Editing a nanobody against BbsC

The target was the bacterial 2-[hydroxy(phenyl)methyl]-succinyl-CoA dehydrogenase BbsC.

Target sequence: MGSFKDRVVLIESVGDDIAYAIARKVASKGAKLALFDIDGKNTSDIVARLKEDGIEALGVTGDPADCTGVKQAIGVIMEKYGKIDVLINNSDYFVENDIVETKAQGWYQGAKNNIDPAFFLCREVIPIMRKQSYGRIVNIGSIEYLGLPQTSVYSAAKSSMLGFTRSLALETANDKITVNWVVKGTIHKSNMSQEQEEKMAAKIPVQKLGTPEDVAGAVTFFAADTSKFITGQTFFVCGGKSLSFSMSI

Starting nanobody, numbered sequentially along the chain: QVQLQESGGGLVQAGGSLKLSCTASGLTRLINRMGWFRQIARKKREFVASIAVGSTRTNYLDSVKGRFIISRDDAKNTLYLQMNSLKPEDTAVYYCAAIIYYGGSSGGDRTDYWGQGTQVTVSS

All structures and outcomes here are computed predictions, plausible but untested by experiment.

Where the binder's serine 55 went to isoleucine and glycine 104 to alanine, predicted affinity slipped. In the CDR2 loop, Ser55 had hydrogen-bonded to the backbone of target Glu101, whereas isoleucine, lacking a hydroxyl, only rested against that residue and Asn97. In CDR3, Ala104 kept a backbone bond to target Asp92 and added contact with Tyr154. Either edit could have been responsible.

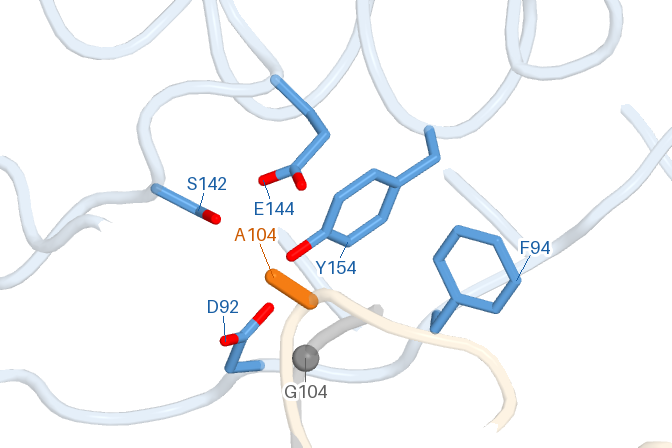
Glycine 104 to alanine, with the old side chain gray, the new one orange, and target residues including Asp92 and Tyr154 blue. The close-ups each come from a single predicted structure, whose polar contacts are dashed; the text counts only contacts that most of the models share.

The variant with serine 55 to aspartate and serine 106 to proline, set against the starting design, was a weaker predicted binder. Asp55 also gave up the hydrogen bond, and put a negative charge beside the target's acidic Glu101. Pro106 met target Phe94, but neighbouring binder Ser105 lost its hold on target Phe94 and its hydrogen bond to Glu144.

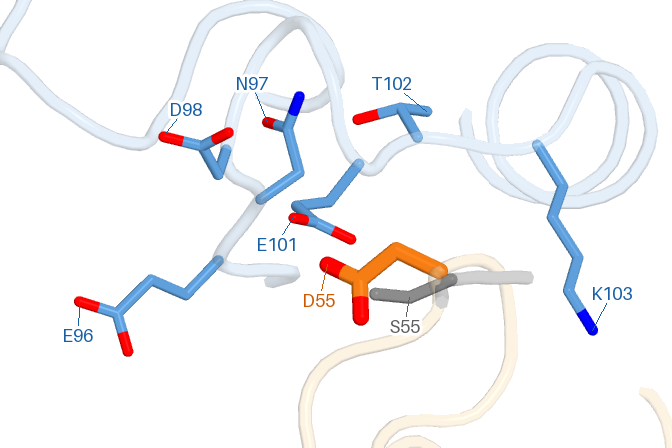
Serine 55 to aspartate, with target Glu101 and Thr102.

For isoleucine 31 to glutamate with glycine 54 to serine, the prediction was weakened binding. Ser54 kept the backbone pairing with target Lys103 and reached Gly106. In CDR1, however, position 31 lost its backbone bond to target Gln109, and binder Leu27 came away from target Ile38 and Asp39.

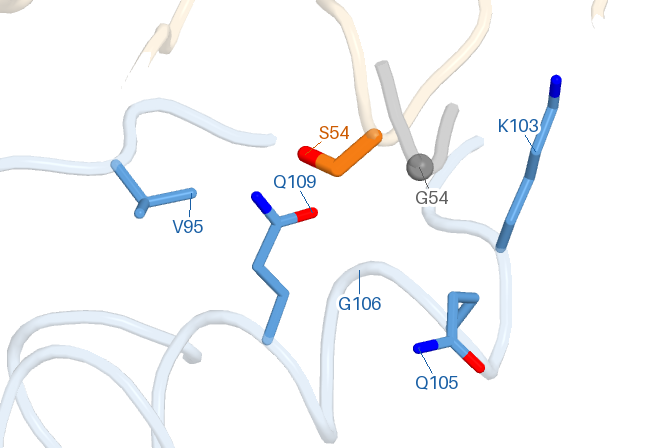
Glycine 54 to serine, with target Lys103 and Gly106.

After glycine 54 to lysine and tyrosine 101 to phenylalanine, the modelled binder held on more loosely than the starting design. Lys54 hydrogen-bonded to target Gln109, and Phe101 met target Phe94. Those gains may have been outweighed as binder Arg29 and Ser55 lost their respective hydrogen bonds to target Gln109 and Glu101.

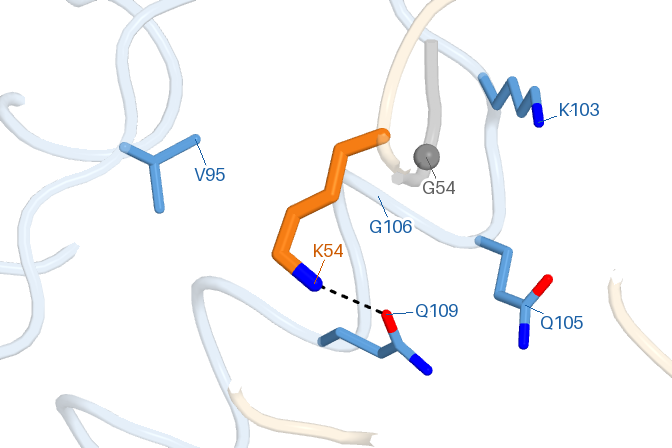
Glycine 54 to lysine, with target Val95, Lys103 and Gln109.

Where leucine 30 went to asparagine, valine 53 to threonine and glycine 108 to alanine, predicted affinity fell steeply. Binder Leu30 had lain against target Tyr93 and Asn113, Val53 had hardly made contact, and Gly108 had bonded through its backbone to target Asn191. The model could not place this variant reliably, leaving no new contacts to interpret.

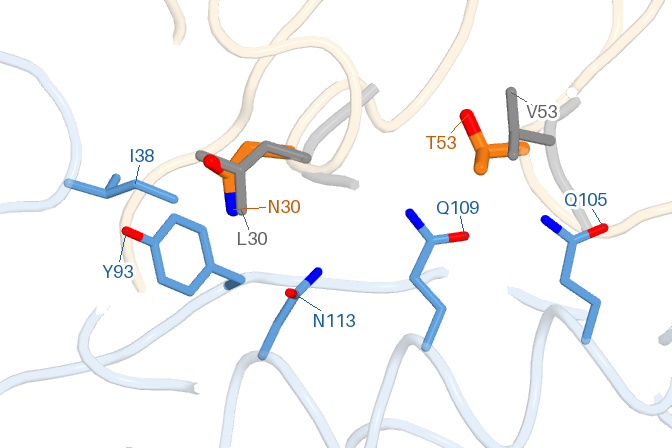
Leucine 30 to asparagine and valine 53 to threonine, with target Tyr93, Gln109 and Asn113.

The variant with arginine 57 to asparagine and glycine 108 to alanine was predicted to bind about as well as the starting design, which stayed the best so far. Asn57 added a hydrogen bond to target Glu101, while Ala108 lost the one to target Asn191. This apparent tolerance of Ala108 suggested that the previous drop owed more to position 30 or 53.

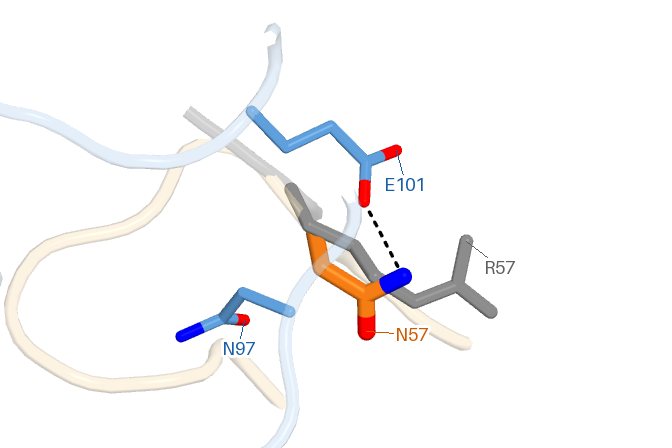
Arginine 57 to asparagine, with target Asn97 and Glu101.

For tyrosine 102 to arginine with glycine 104 to phenylalanine, the prediction was improved binding. Arg102 kept tyrosine's contact with target Tyr93, hydrogen-bonded to Ser13, and used its positive charge in a salt bridge with Asp16. Phe104 traded a backbone bond to target Asp92 for packing among target Phe94, Glu144, Leu148 and Tyr154. Either could have helped, and both were carried forward.

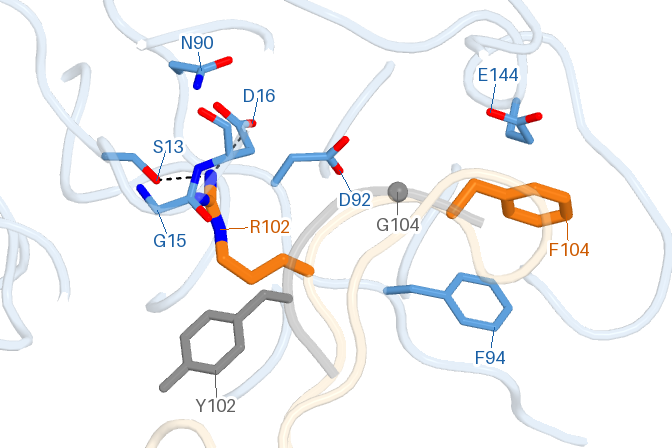
Tyrosine 102 to arginine and glycine 104 to phenylalanine, with target Ser13, Asp16 and Phe94.

After glycine 54 to phenylalanine, glycine 103 to asparagine and phenylalanine 104 back to glycine, the binder was predicted to hold on more tightly than the best design so far. Phe54 kept the backbone pairing with target Lys103 and laid its ring along the helix at Gln105, Gly106 and Gln109. Asn103, whose amide can both donate and accept hydrogen bonds, engaged target Asp16 and Lys184. Gly104 bonded through its backbone to target Tyr154, so a ring there seemed dispensable in this setting. All three edits were kept.

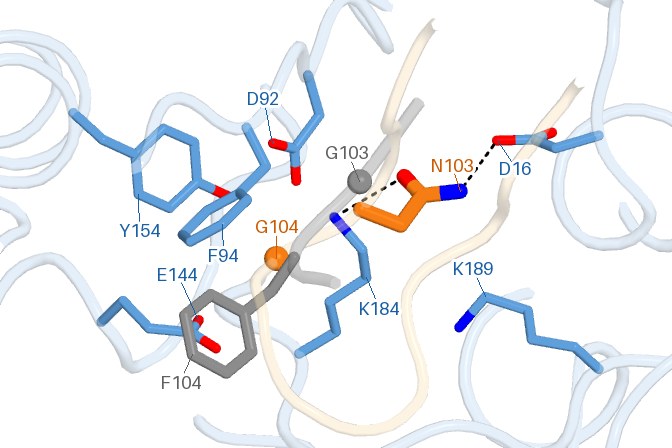
Phenylalanine 104 to glycine and glycine 103 to asparagine, with target Asp16, Tyr154 and Lys184.

Where tyrosine 101 went to glutamine and aspartate 112 to threonine, predicted affinity climbed, and both edits were kept. Gln101 paired with and leaned on target Phe94 just as tyrosine had, and binder position 112 made no lasting contact before or after. Binder Ser105 gained packing against target Glu144, but the contacts did not clearly explain the improvement.

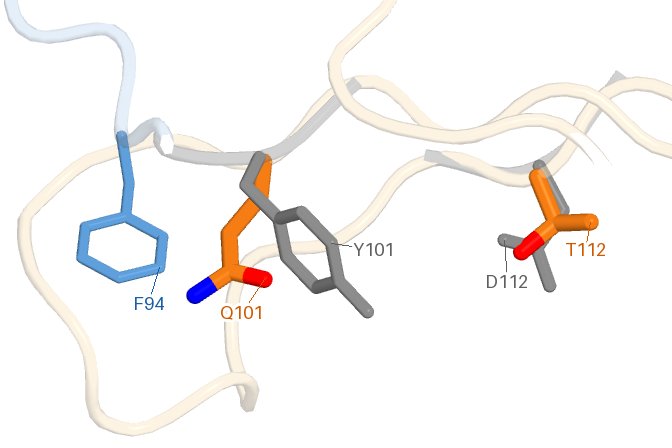
Tyrosine 101 to glutamine and aspartate 112 to threonine, with target Phe94.

The variant with arginine 29 to asparagine and serine 55 to glutamine was computed to be equivalent to the best design so far, and was not adopted. Asn29 lost a salt bridge to target Asp63, but kept the bonds to Asn113 and removed a positive charge near target Lys112. Gln55 hydrogen-bonded to the target backbone at Glu96 instead of Glu101. Gains and losses may have cancelled.

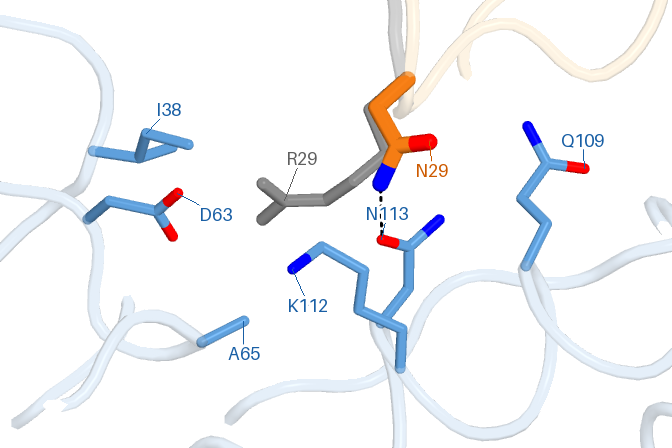
Arginine 29 to asparagine, with target Asp63, Lys112 and Asn113.

For phenylalanine 54 to tyrosine, arginine 57 to asparagine and aspartate 109 to threonine, the prediction was unchanged binding, and none was kept. Tyr54 reproduced phenylalanine's contacts. Arg57, by then salt-bridged to target Glu96 and bonded to Gln150, gave way to an asparagine bonded to target Glu101. Thr109 stayed against target Lys189 while removing a negative charge near Asp16.

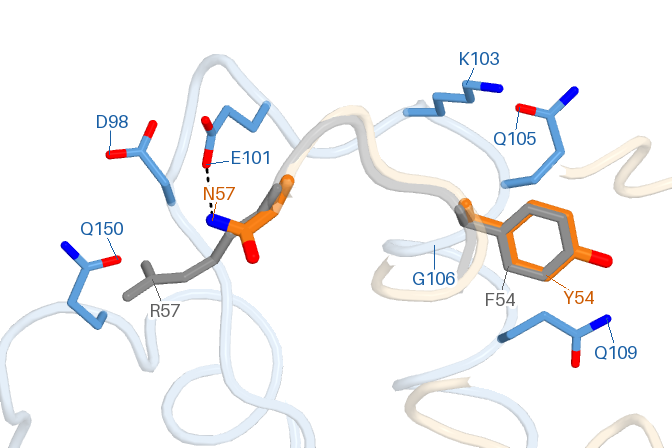
Phenylalanine 54 to tyrosine and arginine 57 to asparagine, with target Glu101, Gln105 and Gln109.

After phenylalanine 54 to glycine, asparagine 103 to serine and glycine 107 to arginine, the modelled binder held on far more loosely than the best design so far. Gly54 had no ring to cover the target helix, the shorter Ser103 lost the bonds to target Asp16, Asp92 and Lys184, and Arg107 found no stable partner. This fitted a role for Phe54 or Asn103 without isolating either.

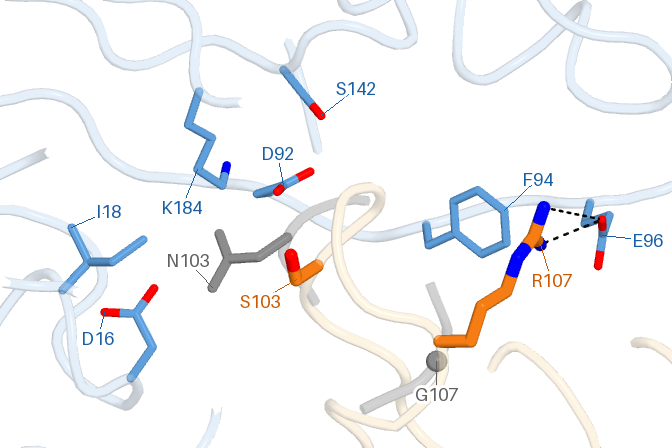
Asparagine 103 to serine and glycine 107 to arginine, with target Asp16, Asp92 and Lys184.

Where leucine 30 went to tryptophan and arginine 110 to glutamine, predicted affinity dropped sharply. Trp30 kept leucine's partners and reached target Ile38 and Pro64, but binder Leu27 lost Ile38, and binder Gln1 left target Asp39 and Lys41. The bulky ring may have displaced its neighbours. Arg110 had only grazed target Asn191, and glutamine made no lasting contact.

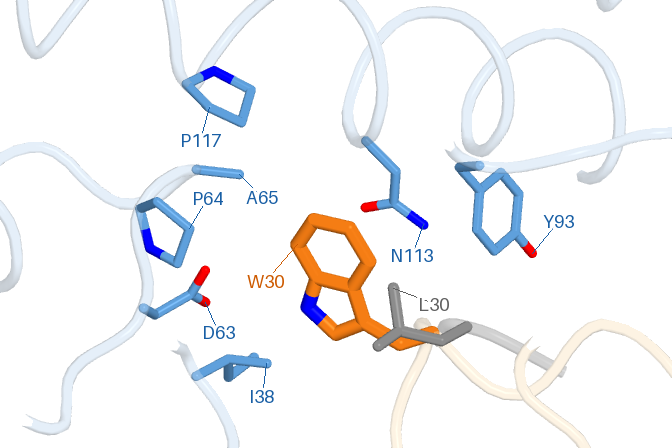
Leucine 30 to tryptophan, with target Ile38, Pro64 and Tyr93.

The variant with leucine 30 to aspartate, serine 105 to leucine and tyrosine 113 to leucine was a far weaker predicted binder than the best design so far. Asp30 lost target Asn113 and set a charge against Tyr93, probably a poor substitute for hydrophobic packing. Leu105 stayed on target Phe94 but lost serine's hydrogen bonds to Glu144. Binder position 113 had little contact either way.

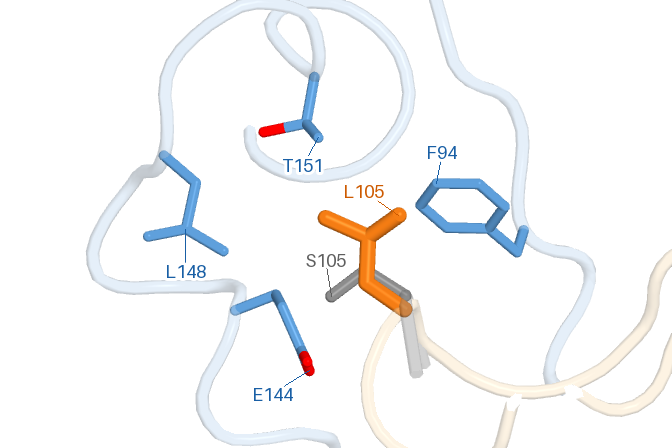
Serine 105 to leucine, with target Phe94 and Glu144.

For glutamine 101 to methionine, arginine 102 to proline and tyrosine 113 to tryptophan, the prediction was greatly weakened binding. Met101 lost the backbone pairing with target Phe94, Pro102 left target Gly15 and Tyr93, and Trp113 found no steady partner. Binder Asn103 also lost its bond to target Asp16, suggesting that proline's constrained backbone may have reshaped CDR3.

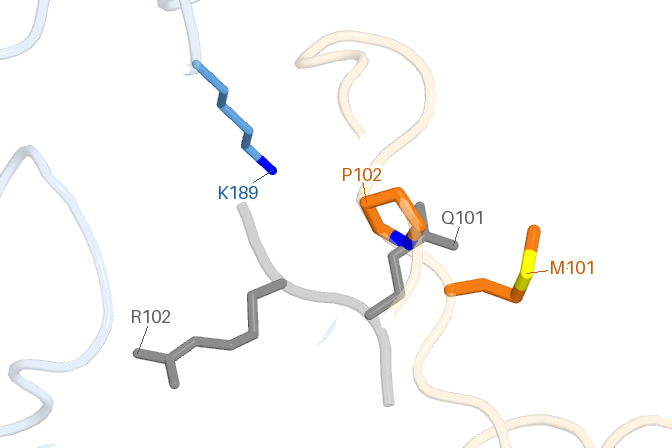
Arginine 102 to proline and glutamine 101 to methionine, with target Lys189 and the old binder overlaid on the new pose.

The best design overall carried Phe54, Gln101, Arg102, Asn103 and Thr112. It was predicted to bind far better than the start, with a confidently modelled interface.

Final sequence: QVQLQESGGGLVQAGGSLKLSCTASGLTRLINRMGWFRQIARKKREFVASIAVFSTRTNYLDSVKGRFIISRDDAKNTLYLQMNSLKPEDTAVYYCAAIIQRNGSSGGDRTTYWGQGTQVTVSS

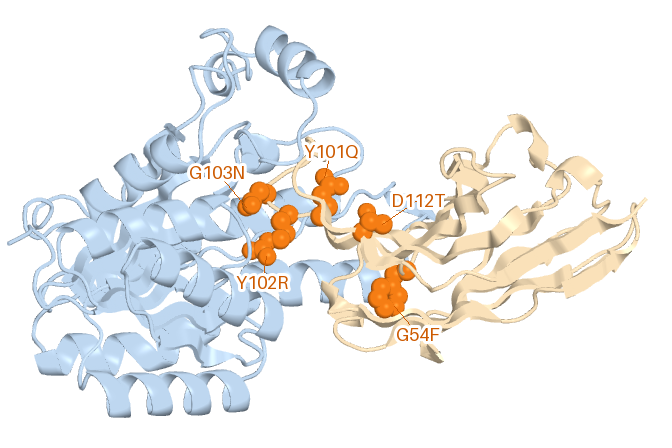
The final complex, with the target pale blue, the binder pale orange and side chains that differ from the start as orange spheres.

The predictions favored a CDR3 whose backbone paired with target Phe94 and Asp92 through positions 101 and 103. Around that pairing, they favored arginine at 102 against target Gly15 and Tyr93, although its salt bridge did not persist, an amide at 103 for target Asp16 and Lys184, and a small hydroxyl side chain at 105 for target Glu144. In CDR2, they favored backbone pairing with target Lys103 and Glu101, an aromatic ring at 54 along the target helix, and a neutral hydrogen-bond donor at 55. In CDR1, they favored a medium-sized hydrophobic residue, leucine, at 30. Binder positions 29 and 57 appeared more forgiving.

The choices to avoid were polar or very bulky residues at 30, isoleucine or aspartate at 55, and proline at 102 or 106. Because every variant combined edits, each of these preferences remained an inference.